A phenylalanine on a helix of cytochrome c553 from Simiduia aestuariiviva is the landmark of this site, offering a broad aromatic face beside a stretch of methionine, isoleucine and leucine side chains. The binder is a 63-residue minibinder with two helices. All structures here are computed, and every change in binding is a prediction rather than a measurement.

Target sequence: MQAPALAGQSATYLARQLNYFKSGIRGGDQSDTLAQQMRAMAGILPSEAAVQSVSLFLANLPRTQPAVTISGDADKGYKLYNMKCGACHGPNGQGNEALKAPALAGVGDAYLARQFTLFKTGARGSHPEDKPGRQMKMMSTHLSNDDLRDVLAYINTIGR

Starting binder: GNGSGKVLSEEEMEELKEILRKIVEKVEELEEARKKGSSPEEVEKIKREAESYVEEFFKRFKA

This is the structural model for those sequences.
Amino acid sequence: MQAPALAGQSATYLARQLNYFKSGIRGGDQSDTLAQQMRAMAGILPSEAAVQSVSLFLANLPRTQPAVTISGDADKGYKLYNMKCGACHGPNGQGNEALKAPALAGVGDAYLARQFTLFKTGARGSHPEDKPGRQMKMMSTHLSNDDLRDVLAYINTIGR
Amino acid sequence: GNGSGKVLSEEEMEELKEILRKIVEKVEELEEARKKGSSPEEVEKIKREAESYVEEFFKRFKA
């Protein structure tokens, strides 16, 4: 199954993101066309119950093996990941619900790279009510694009 | 690449919204089937239908 990058993600994270899309906390910035489209889609969800049901369903889908699109030095990525990412996202990229940190393993390097760029530019993570996103925005300033490629190369090795 | 954003036409957006409505309908149907204690075969059929709509949604959203 060619499930989306959201398959197997935390249900609470997914619900939070859908509600952020509905309210414009996410997808309000014109520079992020996909988020704007997702905001329009989220607007058709008729209730919080629908948000919860869809989030739970996506969270219970089996995790996929998305295509590898980025090359990098996974050994360097492992060290960078443990230094910069693992405390919040878990040593195996599994996420941490208490810290509101989503899973990174199995999500797909193209999506992760795009989201990191959006955090870095402030198109994502600038809204005052998106506190976890603001933490990611701050964290994104501490990784170069080369560092990111190496981290994503490492993340791509998890579960393979 | 696969991760780059594309501007969807109004028609493409409406098609995606309709698929999303079908996803919601099937997910709600799945929850009701589980609540009623429907057979594992019936539950699995509804689940696969919902999965099929999710696949269609993201295939179109990424394209």

The landmark is target F57, which meets binder V27, L30, A50, E51 and V54. Target M41 lies against binder M13, L16, L20 and F57 (both chains have a phenylalanine at 57), and the binder's N-terminal loop runs past target Q37. Mutations always refer to the binder. Each mutant is built on the running best, initially the starting design, and compared with it.

The first mutant, E55R, reverses the charge of a second-helix glutamate that rests against target M1. The change is predicted to be harmless, though no help. Arginine finds no lasting partner, which suggests that the contact with the target's N-terminus is dispensable.

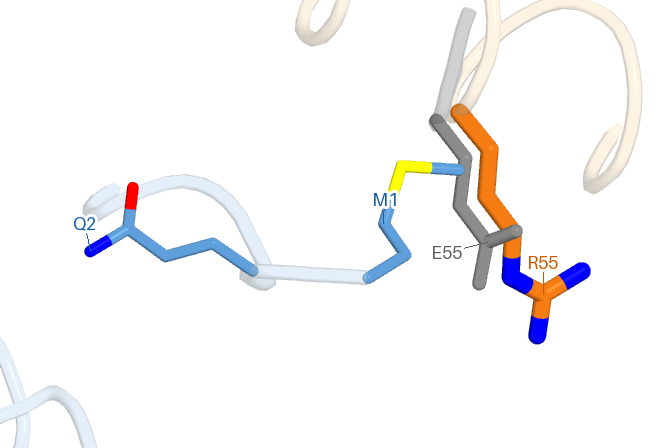
E55R near target M1 and Q2, with the old side chain in gray, the new one in orange and target residues in blue. Throughout, dashed lines are the polar contacts of just the one model drawn; only those that persist from model to model count as bonds in the text.

K59I replaces a lysine on the same helix that only grazes target Q2. Predicted affinity is about the same. Isoleucine makes no stable contact, so the added hydrophobic surface apparently has nothing to cover.

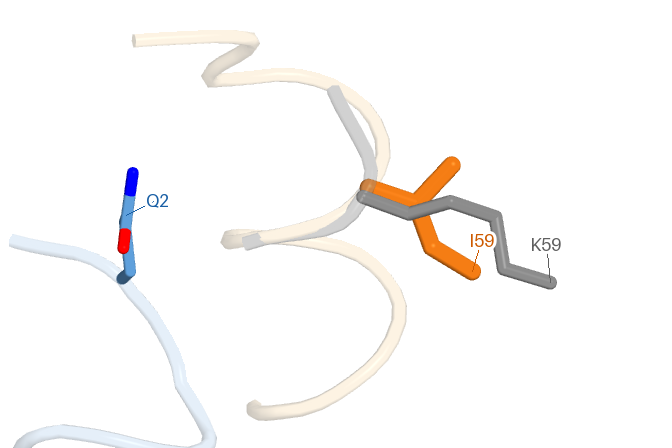
K59I beside target Q2.

L16V shortens a first-helix leucine lying against target M41. This mutant performs on a par with the running best in silico. Valine still reaches M41, although binder M13 no longer does, so this position seems not to need leucine's full length.

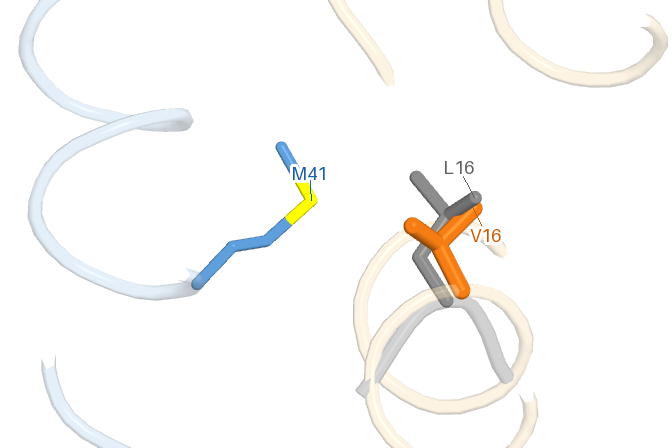
L16V beside target M41.

A50L enlarges a second-helix alanine that sits against target F57. Predicted affinity decreases sharply. The binder shifts, and the leucine holds no steady contact. Binder V27 and L30 both come off target F57, and L8 stops packing against target Q37, while V7 picks up target L34. Most likely alanine lets the helices lie close to the aromatic ring, and leucine is too bulky for that space.

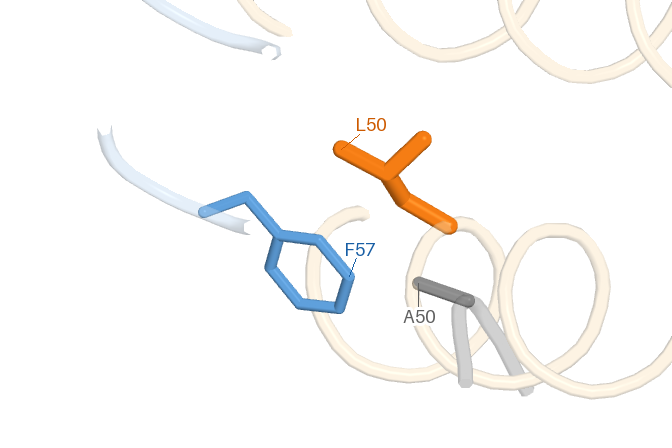
A50L beside target F57.

G3E, S4E, G5E and K6E together make the N-terminal loop acidic. Binder G3 and S4 have no regular partners, G5 brushes target L34, and the K6 backbone hydrogen-bonds to target Q37. The set is computed to be neutral. Of the glutamates, only E6 even skims the target, and the backbone bonds from positions 6 and 8 to Q37 both disappear. Those bonds may add little, perhaps because a flexible loop can bond to water instead.

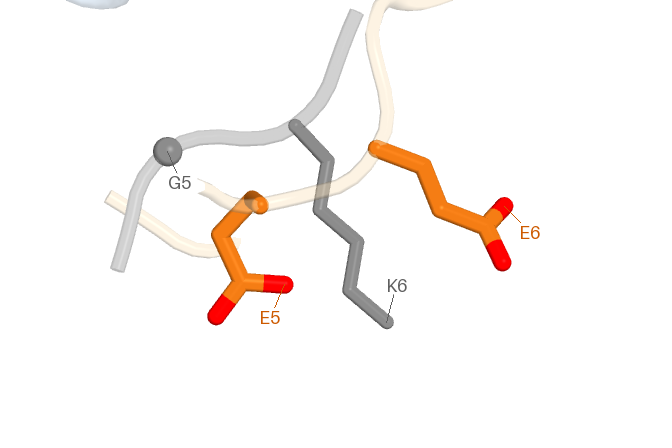
G5E and K6E, with the old binder laid onto the new pose and no target residue close enough to draw.

The next mutant combines L8Y, K17Y, L20N and R21M. Binder L8 packs against target Q37 and bonds to it through the backbone. On the first helix, K17 lies over target A40 and I44, L20 meets M41, I44 and L45, and R21 lightly touches I44. The mutant underperforms badly in silico and cannot be placed reliably on the target. Putting a polar asparagine against a hydrophobic patch is a plausible cause, but its effect cannot be separated from the others.

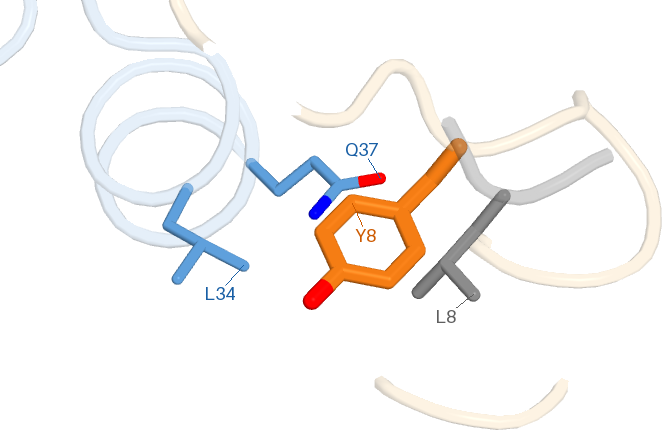
L8Y near target L34 and Q37, with the mutant laid onto the earlier design's pose.

L16F, K17L, E31L and E51F introduce hydrophobic side chains across both helices. Binder L16 touches target M41, K17 covers A40 and I44, E31 hydrogen-bonds to S53, and E51 lies against target M1, F57 and L61. The combination is computed to be strongly unfavorable. No trustworthy binding pose emerges, so crowding by the rings and loss of the serine bond are only candidate explanations.

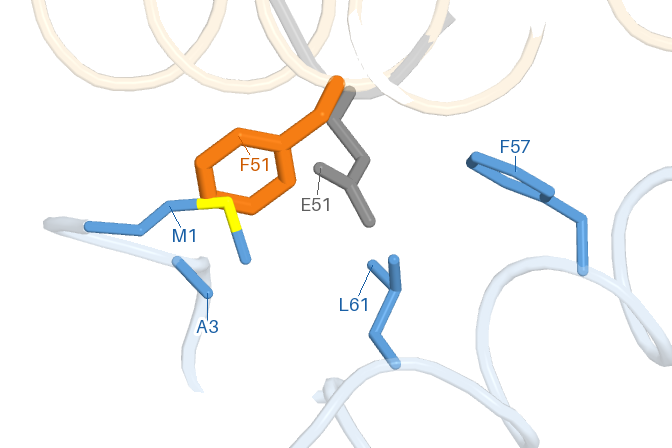
E51F near target M1, A3, F57 and L61, with the mutant laid onto the earlier design's pose.

L16I and R21K, conservative swaps at residues facing target M41 and I44 respectively, come with E31M and E51A. These replace the glutamate bonded to target S53 and the one spanning target M1, F57 and L61. Predicted affinity is much lower. Binder I16 keeps M41 and K21 settles against I44, but M31 and A51 hardly reach their former partners. Methionine cannot reproduce the glutamate's hydrogen bond, which may contribute, although no single mutation can be blamed.

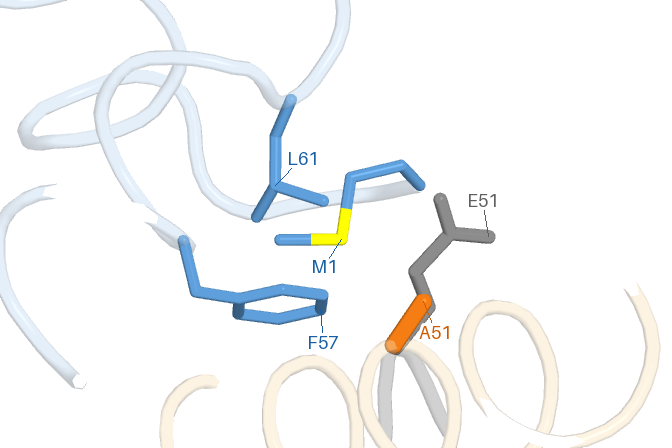
E51A near target M1, F57 and L61.

V27I, L30Y, E31N and E51L rework the area around target F57. Binder V27, L30 and E51 all touch that ring; V27 and E31 meet target S53, and E51 also reaches M1 and L61. Predicted affinity barely moves. I27 adds target V54 to its contacts, Y30 stays on the ring, N31 preserves the serine bond, and L51 keeps only L61. Binder K47 gains the ring while binder V54 loses target L58. Gains and losses may cancel here.

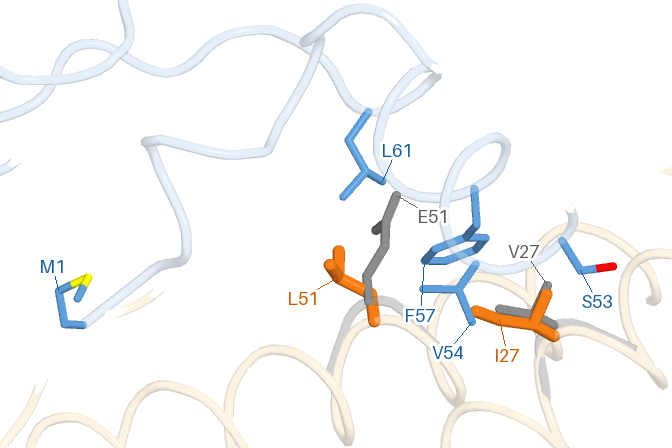
V27I and E51L among target M1, S53, V54, F57 and L61.

V7L lengthens a loop valine that leans on target T33. It is predicted to be harmless. Leucine reaches target Q37 as well, but the added contact with a polar side chain is evidently worth little, and the starting design remains the running best.

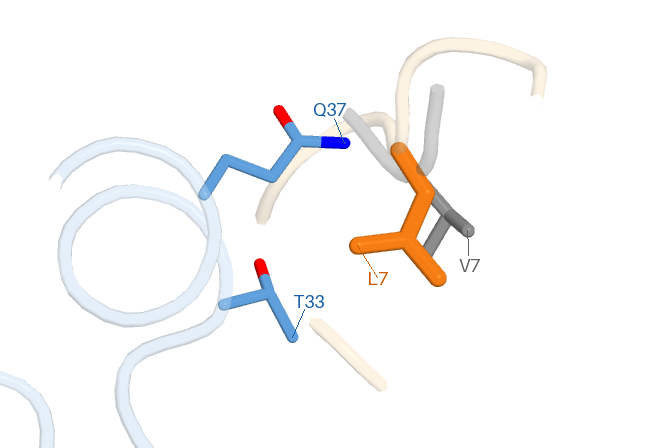
V7L beside target T33 and Q37.

G5Q, K17N, V27N and E31Y alter the loop and first helix. Binder G5 grazes target L34, K17 covers A40 and I44, V27 meets target S53 and F57, and E31 bonds to S53. The mutant is predicted to be very harmful, and its placement on the target is uncertain. Asparagine is a poor helix former and a poor match for nonpolar surfaces, so either asparagine could be responsible, as could the replacement of E31.

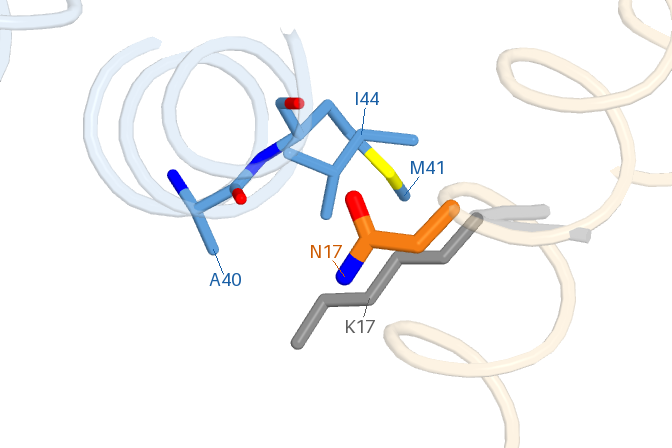
K17N near target A40, M41 and I44, with the mutant laid onto the earlier design's pose.

M13W puts a large ring in place of a first-helix methionine touching target Q37 and M41. Predicted affinity decreases. Tryptophan keeps M41 but trades Q37 for A40, while binder K17 loses A40 and the L8 backbone bond to Q37 goes. That bond has already vanished once without cost, so the likelier problem is a rigid ring fitting less well than a flexible methionine.

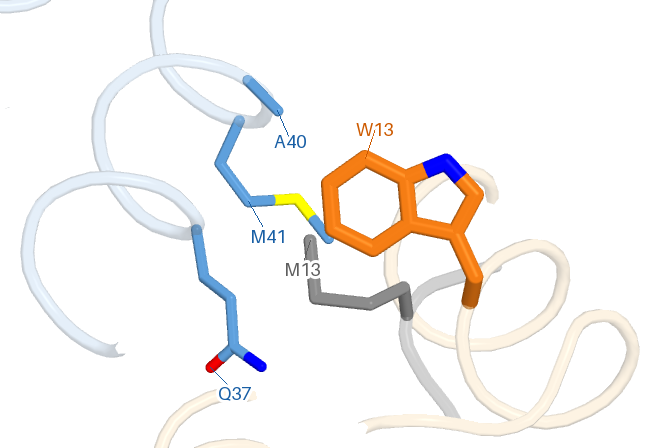
M13W beside target Q37, A40 and M41.

A63F changes the binder's C-terminal alanine, which has no consistent contact with the target. This mutant outperforms the starting design in silico and becomes the running best. The new ring nestles among target F21, L34, M38 and Y111, and its backbone hydrogen-bonds to target R114. The gain probably comes from covering an aromatic and aliphatic patch that alanine leaves unused, from a chain end free enough to reach it.

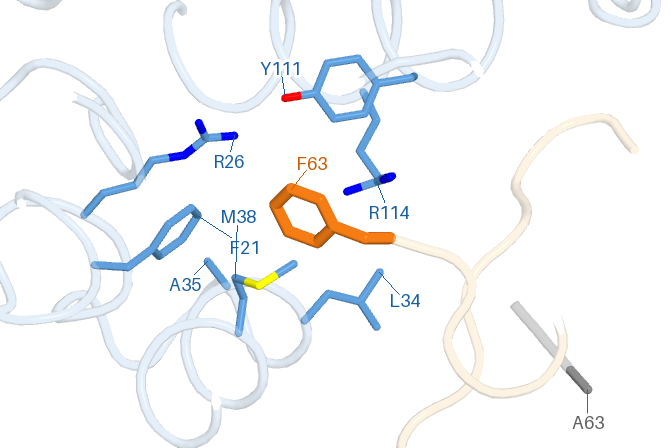
A63F near target F21, L34, M38, Y111 and R114, with the old binder laid onto the new pose.

With F63 in place, G5N gives a side chain to the loop glycine that brushes target L34. Predicted affinity is essentially unchanged. Asparagine touches L34 just as lightly. A backbone bond to target Q37 appears at binder K6 and disappears at L8, while V7 leaves target T33 and K17 leaves A40. The loop seems to have several nearly equivalent arrangements.

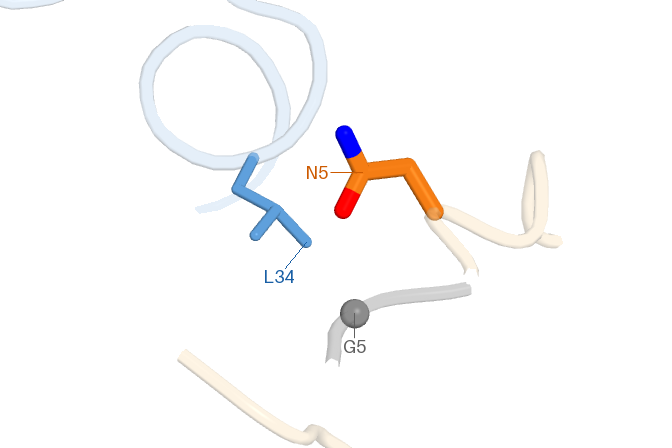
G5N beside target L34.

L8N, E31T, K47L and A50G arrive together. Binder L8 packs on and bonds to target Q37, E31 does the same with S53, A50 sits against target F57, and K47 just reaches that ring. The set is computed to be unfavorable. N8 adds a side-chain bond to Q37, L47 lies on the ring, and V27 gains target V54. However, T31 loses the serine bond, and both G50 and E51 lose their packing against the ring. These losses, or glycine's tendency to loosen a helix, may outweigh the gains.

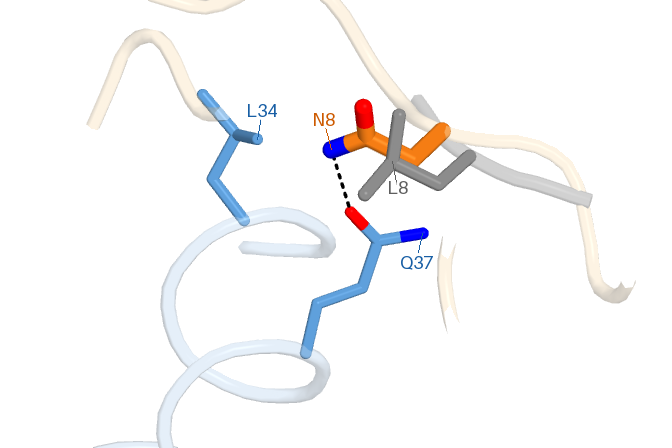
L8N near target L34 and Q37.

E31D shortens the glutamate that packs against and hydrogen-bonds to target S53. The mutant matches the running best in silico. Aspartate gives up the packing but keeps the bond, suggesting that the polar interaction is the more useful part.

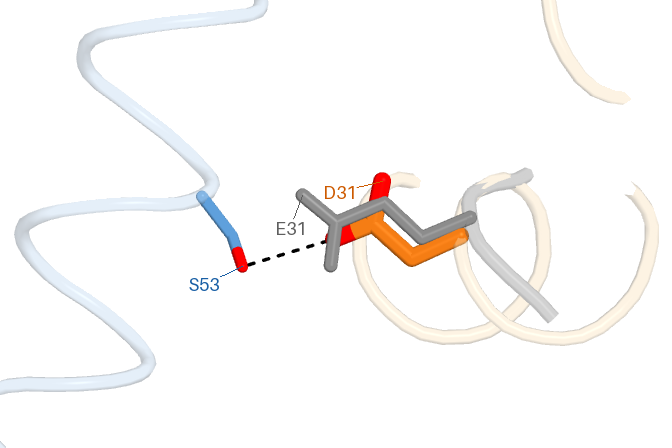
E31D beside target S53.

Another mutant combines G5N, L16T, K47R and E51A. Binder G5 skims target L34, L16 touches M41, K47 grazes target F57, and E51 lies against that ring and L61. Predicted affinity increases, and this becomes the running best. N5 and V7 now pack against L34, T16 retains M41, and R47 rests on the ring as A51 withdraws from it. Arginine's flat, charged end suits an aromatic face and may explain the gain, but it is not tested alone. G5N by itself is neutral, and E51A also appears in a much poorer mutant, so the credit belongs to the combination.

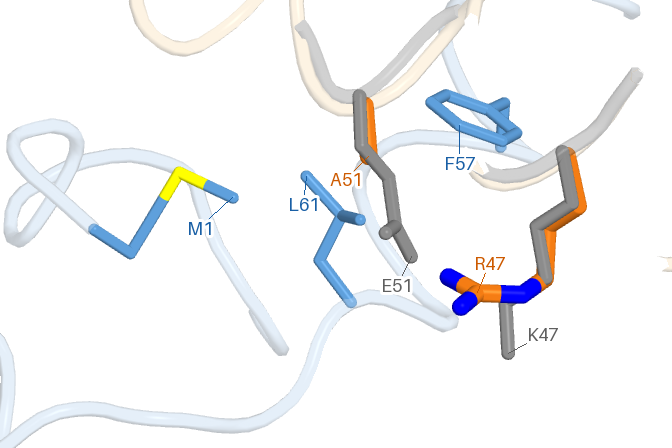
E51A and K47R near target M1, F57 and L61.

The best design overall carries G5N, L16T, K47R, E51A and A63F. Its predicted affinity is much higher than the starting design's, and its interface is modelled with confidence.

Final binder: GNGSNKVLSEEEMEETKEILRKIVEKVEELEEARKKGSSPEEVEKIRREAASYVEEFFKRFKF

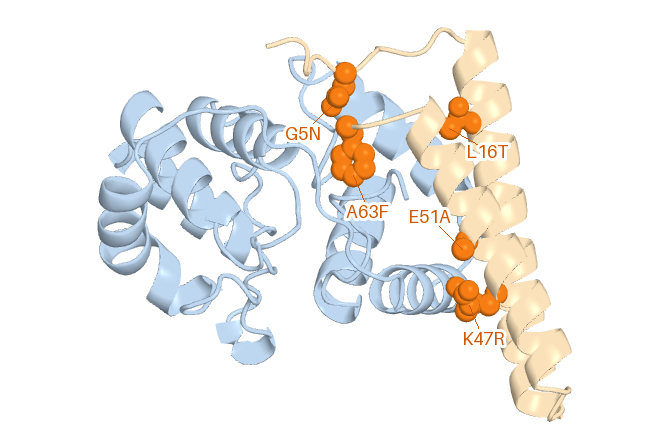
The final complex, with the target in pale blue, the binder in pale orange and side chains that differ from the start as orange spheres.

The predictions favor a binder that covers three nonpolar areas of this target. Around target F57, they favor alanine at binder 50, nonpolar packing from 27, 30 and 54, and possibly arginine at 47. Over target M41 and I44, they favor methionine rather than tryptophan at 13, with L20 and binder F57 retained; position 16 accepts valine or, in combination, threonine. K17 is worth keeping, since every mutant replacing it loses a reliable pose, though always alongside other mutations. At target F21, L34, M38 and Y111, phenylalanine at binder 63 gives the only predicted gain traceable to a single mutation.

At binder 31, the predictions favor glutamate, aspartate or asparagine hydrogen-bonded to target S53. Every mutant with another residue there underperforms in silico, although none isolates that change. The main things to avoid are bulk at 50 and 13 and, more tentatively, asparagine at 20 or 27. Positions 55 and 59 and the start of the N-terminal loop tolerate the substitutions tried, with little predicted benefit on their own.